The target was a bacterial DUF433 domain-containing protein.

Target sequence: MPRYAVAVSRITFDPNQLGGRPCIRGMRIRVKDVLELLAAGESEDSILEDYPYLEREDIRACLAFAAAESDHPILRTAS

Starting antibody Fv, with VH and VL each numbered sequentially: VH: QVQLVQSGAEVKKPGSSVKVSCKASGGSFRNSYYHWVRQAPGQGLEWMGGIVPYSGTTDYNQRFKGRVTITADESTSTAYMELSSLRSEDTAVYYCAREEYDAELDELTIYWGQGTLVTVSS VL: DIVMTQTPLSLSVTPGQPASISCRSSQSLVRSRGRQLLHWYLQKPGQSPQLLIYFGSNRFSGVPDRFSGSGSGTDFTLKISRVEAEDVGVYYCMQSRNRTSTFGQGTKLEIK

Every structure and every effect on binding here came from calculation, and none was measured.

## Round 1: VH 54 and 103

We begin with VH Y54S + VH A103P, which was predicted to bind worse than the starting design. In that first incumbent, VH Tyr54 in CDR-H2 lay against the target's Arg10 and Arg25. VH Ala103 in CDR-H3 touched target Ile29 and Asp33 and shared a backbone hydrogen bond with Arg28. Serine offers little packing surface and proline constrains the backbone, so either could have hurt, but the variant could not be placed reliably on the target.

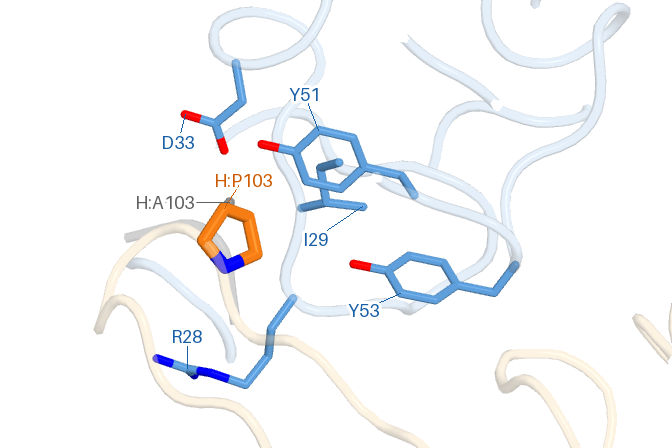
VH A103P near target Arg28, Ile29 and Asp33, with the old side chain in gray, the new one in orange and the target's residues in blue. Each close-up shows one of several predicted models, with close polar atoms joined by dashes; a bond that most other predictions lack is treated as absent in the text.

## Round 2: VH 30, 52 and 54

The calculation disfavored VH R30K + VH V52W + VH Y54H. VH Arg30 in CDR-H1 had only grazed target Arg25, while VH Val52 in CDR-H2 brushed Arg25, Pro52, Tyr53 and Glu55. Tryptophan may have been too bulky there, or histidine a poor stand-in for VH Tyr54. With no trustworthy model of the new complex, both remained guesses.

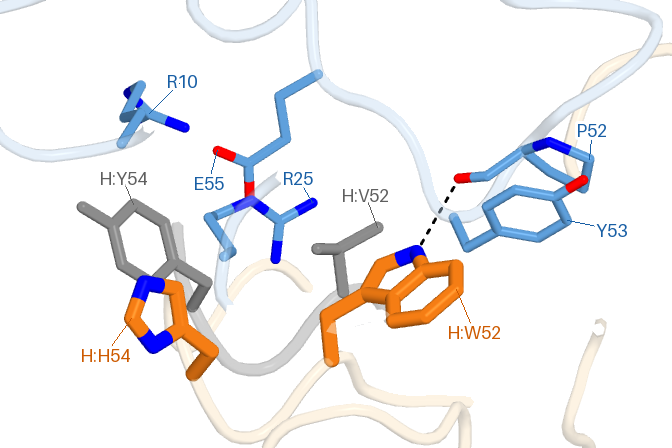
VH V52W + VH Y54H beside target Arg10, Arg25, Pro52, Tyr53 and Glu55.

## Round 3: VH 103 and VL 33

VH A103N + VL R33H ranked lower than the incumbent. Asparagine put a larger, polar group where the VH backbone met target Arg28. In CDR-L1, histidine shortened a side chain that had reached target Leu37 and Glu42. The new binding geometry was uncertain, and neither edit could be singled out.

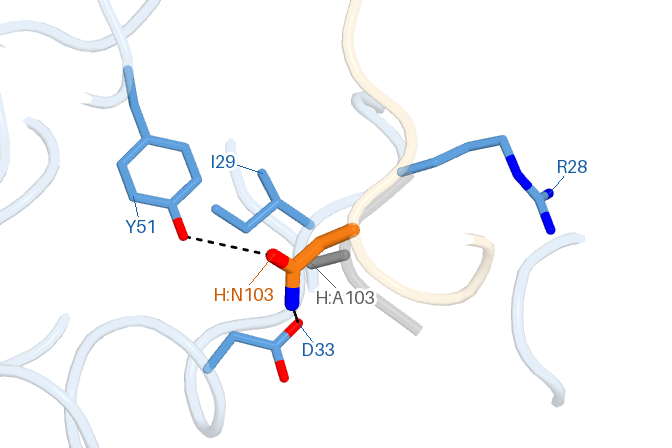
VH A103N among target Arg28, Ile29, Asp33 and Tyr51.

## Round 4: VH 54 and VL 99

Next came VH Y54N + VL R99L, a poorer predicted binder. VL Arg99 in CDR-L3 had hydrogen-bonded to the target backbone at Leu48 and Pro52, resting against both and against Glu49. A leucine side chain cannot make those bonds, and asparagine removed the aromatic ring at VH 54. Either loss might have mattered, though no dependable structure emerged to tell us.

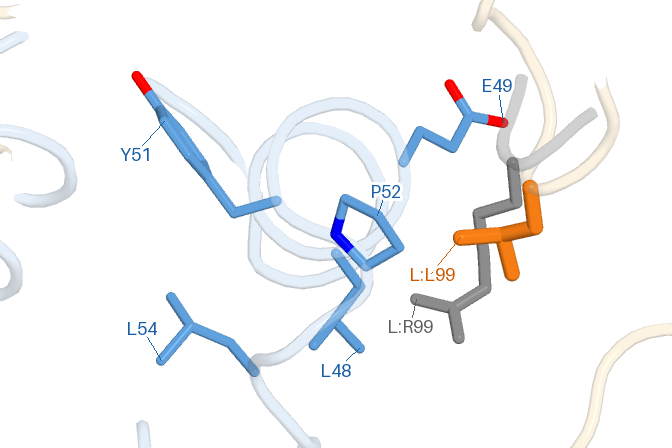
VL R99L with target Leu48, Glu49, Tyr51, Pro52 and Leu54.

## Round 5: VH 103

The single edit VH A103G was predicted to bind better, and this design became the incumbent. Glycine gave up alanine's packing against target Ile29 and Asp33 but kept the backbone hydrogen bond to Arg28. Next door, VH Glu104 gained contact with target Arg30.

Why would removing a methyl group help? Glycine allows backbone angles that other residues resist, so the loop may have settled more comfortably. The useful part of this position appeared to be its backbone.

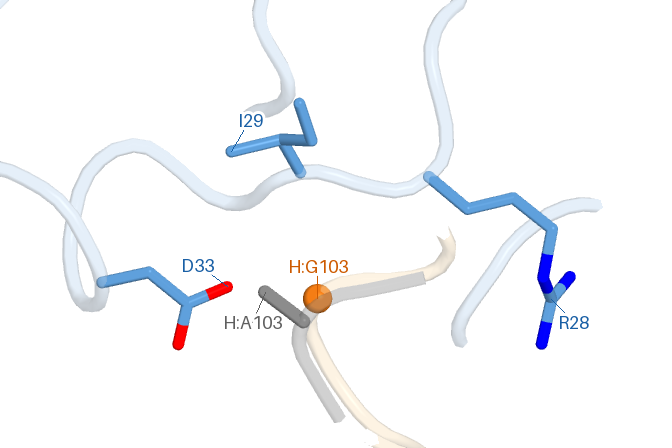
VH A103G next to target Arg28, Ile29 and Asp33.

## Round 6: VH 100, VL 32 and 60

VH E100D + VL S32P + VL F60A was expected to reduce affinity relative to the new incumbent. VL Ser32 in CDR-L1 had touched and hydrogen-bonded to target Glu42, whereas proline made no lasting contact here. Packing also disappeared between VL Arg31 and target Asp50, and between VL Arg99 and target Leu48. Neither VH 100 nor VL 60 steadily touched the target before or after, although either could have acted indirectly.

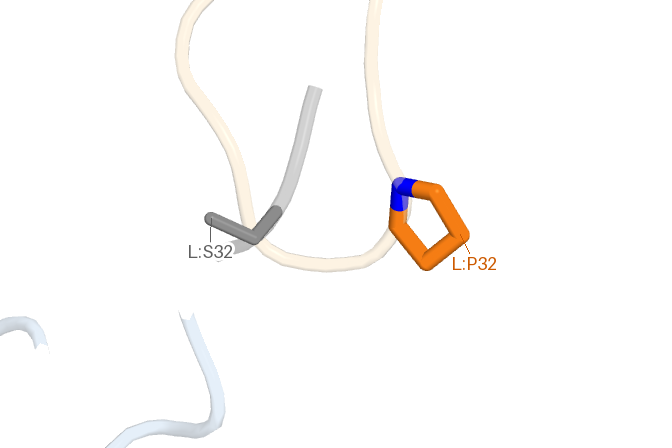
VL S32P, with the old binder laid onto the new pose and no target residue near enough to draw.

## Round 7: VH 54 and 104, VL 99

With VH Y54D + VH E104Y + VL R99I, the design ranked far lower. VH Glu104 in CDR-H3 had formed a salt bridge with target Arg21 and leaned on Leu18 and Arg30. Tyrosine removed that charge, isoleucine could not reproduce VL Arg99's side-chain hydrogen bonds to the target backbone, and VH 54 lost its ring. Three patches were disturbed at once, and the model found no convincing way to seat the antibody.

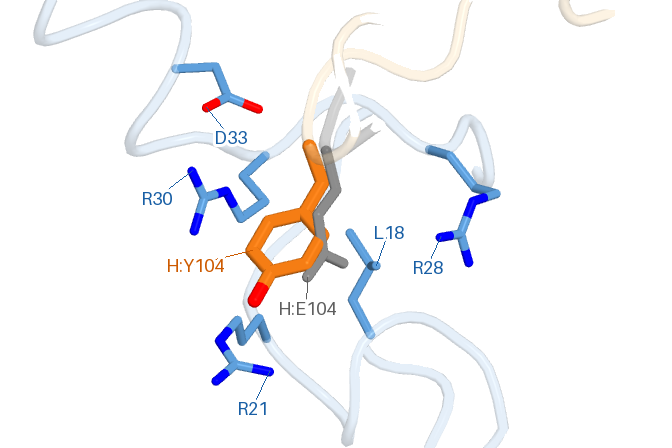
VH E104Y amid target Leu18, Arg21, Arg28, Arg30 and Asp33.

## Round 8: VH 101 and 102

VH Y101F + VH D102G, both in CDR-H3, was disfavored by the calculation. Phenylalanine still met target Tyr51 and Tyr53 but no longer reached Ile29. Glycine surrendered aspartate's salt bridge to target Arg28. Other contacts shifted in both directions: VH Glu104 gained a salt bridge to target Arg30, for example, while VH Ser55 lost its hydrogen bond to target Glu55. The missing charge at VH 102 was a plausible cause, but this pair did not isolate it.

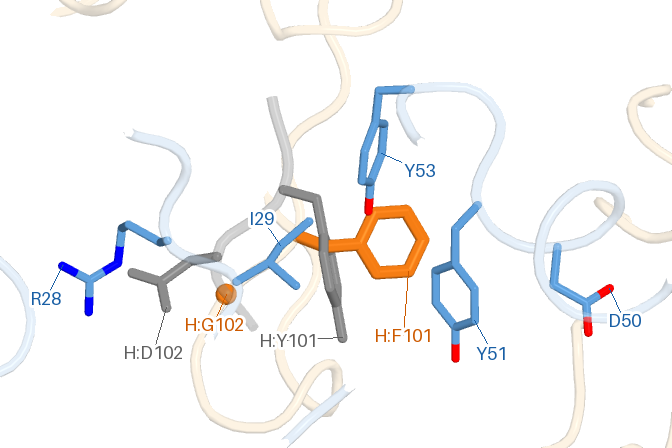
VH Y101F + VH D102G facing target Arg28, Ile29, Tyr51 and Tyr53.

## Round 9: VH 102

On its own, VH D102Q gave a poorer predicted binder. Glutamine still lay against target Arg28, but a hydrogen bond replaced the salt bridge. Farther off, VH Tyr54, Ser55 and Glu99 lost contacts with target Arg10, Glu55 and Tyr53, respectively. This cleaner comparison suggested that a short, negatively charged side chain suited Arg28 better than a longer, neutral one.

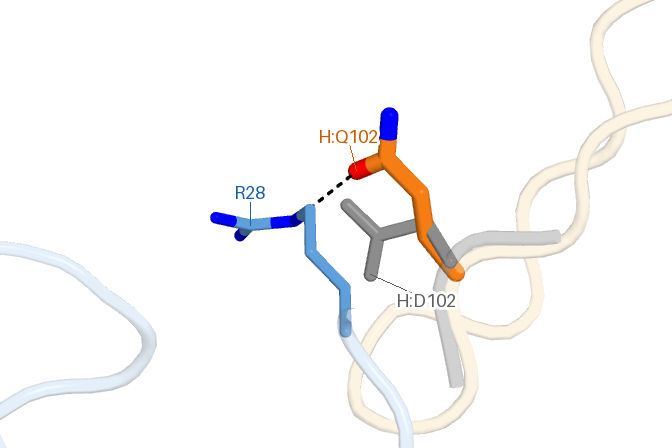
VH D102Q opposite target Arg28.

## Round 10: VH 55 and 99

Binding was predicted to be far worse after VH S55Y + VH E99V. The small VH Ser55 in CDR-H2 had hydrogen-bonded to target Glu55, and VH Glu99 in CDR-H3 had rested on target Tyr53. Tyrosine may have crowded the first site, and valine may have fallen short of the second. The modelled complex was too uncertain to check either idea.

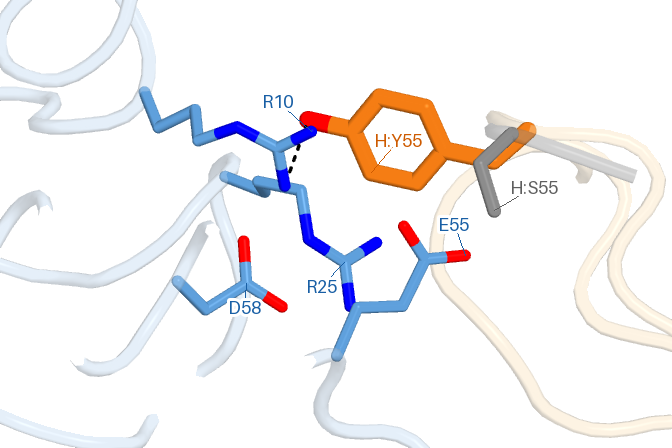
VH S55Y near target Arg10, Arg25, Glu55 and Asp58.

## Round 11: VL 32 and 101

The calculation favored VL S32P + VL S101H, and both edits entered the incumbent. Proline again gave up the hydrogen bond to target Glu42, but this time it nestled against Gly41 and Glu42. Neighboring VL Arg31 traded a hydrogen bond to target Ser46 for packing against Glu42 and Ser46. VH Tyr54 shifted from target Arg10 to Glu55, which lost its bond to VH Ser55.

VL His101 in CDR-L3, like the serine before it, had no stable target contact. Since the same proline had belonged to a lower-ranked design in round 6, the accompanying edits evidently mattered.

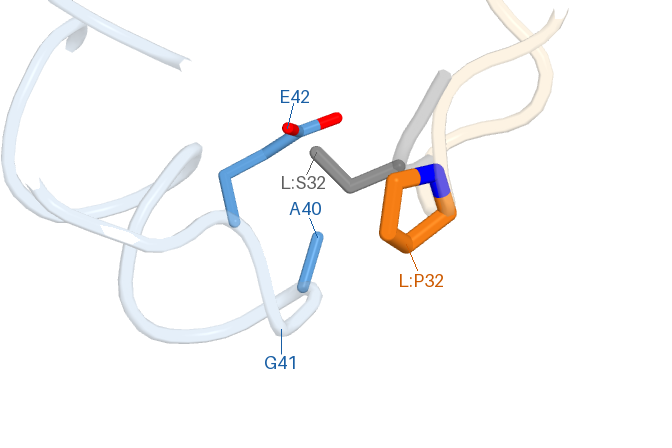
VL S32P by target Ala40, Gly41 and Glu42, with the old binder laid onto the new pose.

## Round 12: VH 57 and 100, VL 37

VH T57K + VH E100D + VL L37K was expected to enhance affinity, and all three were carried forward. In CDR-L1, VL Leu37 had presented a hydrophobic side chain to the charged target Asp50, and lysine turned that contact into a salt bridge. Hydrogen bonds also formed from VH Glu99 to target Tyr53 and from VL Arg31 to target Ser46, although VL Arg31 and Arg33 lost some packing. Neither edited VH position held the target steadily. The new charge pair was therefore the most direct explanation, but it was not tested alone.

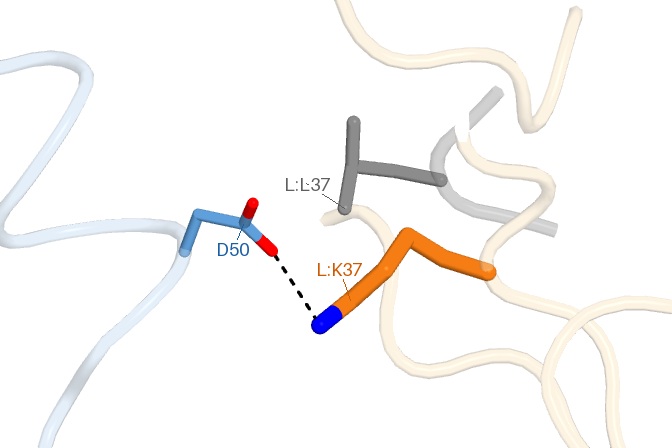
VL L37K alongside target Asp50.

## Round 13: VH 54, 101 and 103

VH Y54L + VH Y101H + VH G103N ranked far below the incumbent. Leucine merely skimmed target Arg25, where tyrosine had covered Arg25 and Glu55. Histidine kept target Tyr51 and Tyr53 but lost Ile29, and asparagine lost the backbone bond to Arg28. VH Asn31 also let go of its hydrogen bonds to target Arg25. The result fitted a preference for a tiny residue at VH 103, though the losses spanned all three VH loops.

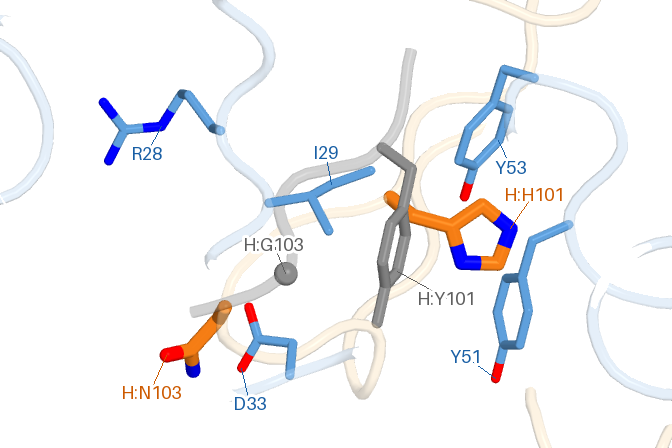
VH Y101H + VH G103N with target Arg28, Ile29, Asp33, Tyr51 and Tyr53.

## Round 14: VH 31 and 54

The pair VH N31D + VH Y54E was strongly disfavored by the calculation. VH Asn31 in CDR-H1 had hydrogen-bonded to both the backbone and side chain of target Arg25 and packed against Met27. Aspartate only brushed Gly26 and Met27. Glutamate at VH 54 did form a salt bridge with Arg25, but the ring's packing was gone, and VH Tyr33 and Glu99 lost hold of target Tyr53. Charge pairing apparently could not repay those losses.

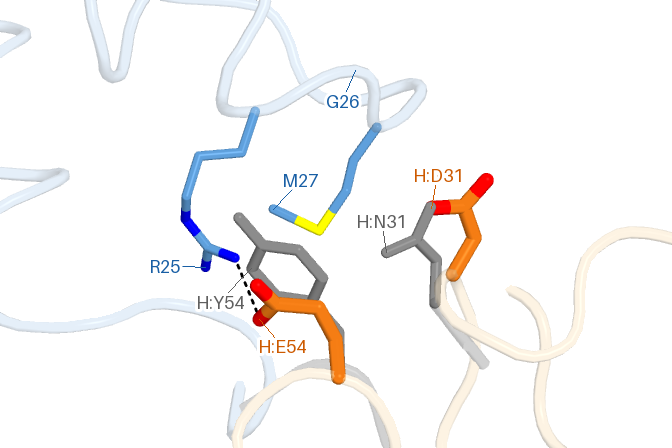
VH N31D + VH Y54E near target Arg25, Gly26 and Met27, with the old binder laid onto the new pose.

## Round 15: VH 31, 52 and 57

VH N31D + VH V52I + VH K57T was predicted to bind worse. Here aspartate kept target Met27 and exchanged asparagine's hydrogen bonds to Arg25 for a salt bridge. Isoleucine gained packing against target Tyr53, and VH 57, restored to threonine, still lacked a steady partner. Losing the bond to the Arg25 backbone may have been costly, but the contacts did not clearly explain the result.

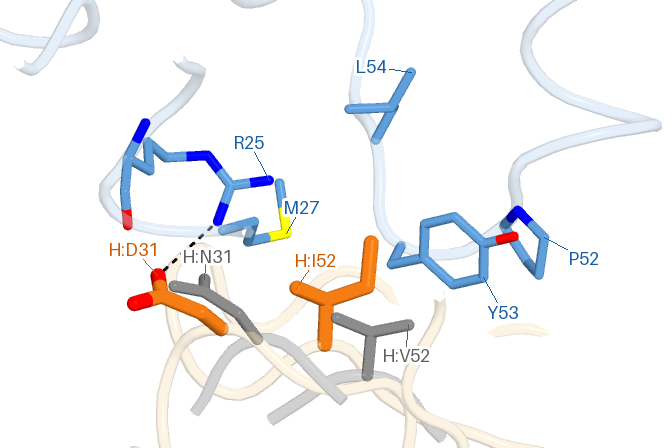
VH N31D + VH V52I beside target Arg25, Met27, Pro52 and Tyr53.

## Round 16: VH 33 and 104, VL 33

VH Y33F + VH E104N + VL R33W made a far poorer predicted binder. Phenylalanine in CDR-H1 kept target Pro52 but lost Tyr53. Asparagine at VH 104 forfeited the salt bridge to target Arg21 and the close packing against Leu18 and Arg30. Tryptophan preserved VL Arg33's contacts with target Ala40 and Glu42 and added Gly41, so the VH edits looked the likelier causes.

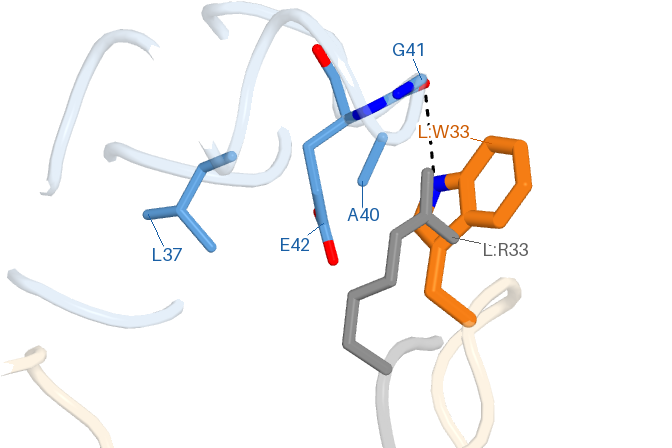
VL R33W with target Leu37, Ala40, Gly41 and Glu42.

## What the predictions favored

The best design was the incumbent from round 12. It carried VH T57K + VH E100D + VH A103G + VL S32P + VL L37K + VL S101H and ranked far higher than the start, with moderate confidence in its predicted interface.

Final sequence: VH: QVQLVQSGAEVKKPGSSVKVSCKASGGSFRNSYYHWVRQAPGQGLEWMGGIVPYSGKTDYNQRFKGRVTITADESTSTAYMELSSLRSEDTAVYYCAREDYDGELDELTIYWGQGTLVTVSS VL: DIVMTQTPLSLSVTPGQPASISCRSSQSLVRPRGRQKLHWYLQKPGQSPQLLIYFGSNRFSGVPDRFSGSGSGTDFTLKISRVEAEDVGVYYCMQSRNRTHTFGQGTKLEIK

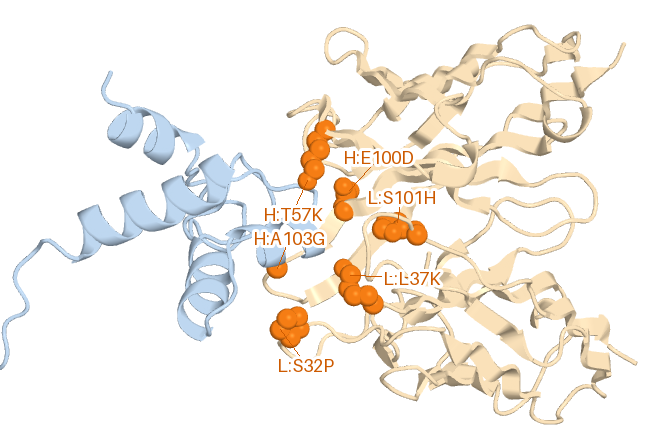
The whole final complex, with the target in pale blue, the binder in pale orange and the side chains that differ from the start as orange spheres.

So what did this target want from a binder? On its basic patch, the predictions favored acidic CDR-H3 residues flanking a glycine: VH Asp102 for target Arg28, VH Glu104 for target Arg21, and VH Gly103 bonding to the Arg28 backbone. Only the preferences at VH 102 and 103 were isolated by single edits.

On its acidic patch, they favored positive VL side chains. In the final model, VL Arg31 and Arg97 paired with target Glu49, while VL Arg35 and Lys37 paired with target Asp50. VL Arg33 rested on target Ala40 and Glu42.

Elsewhere, the favored design kept aromatic packing and hydrogen bonds. VH Tyr33 and Tyr101 together covered target Ile29 and the stretch from Tyr51 to Tyr53, with VH Glu99 bonding to Tyr53. VH Asn31 and Tyr54 held target Arg25.

The predictions argued against neutralizing VH 102 and, less directly, against neutralizing VH 104, enlarging VH 103, or replacing VH Asn31 or those tyrosines. They also cautioned against placing an acid beside every target arginine: both designs that gained a salt bridge to Arg25 lost a hydrogen bond to its backbone, and both ranked lower.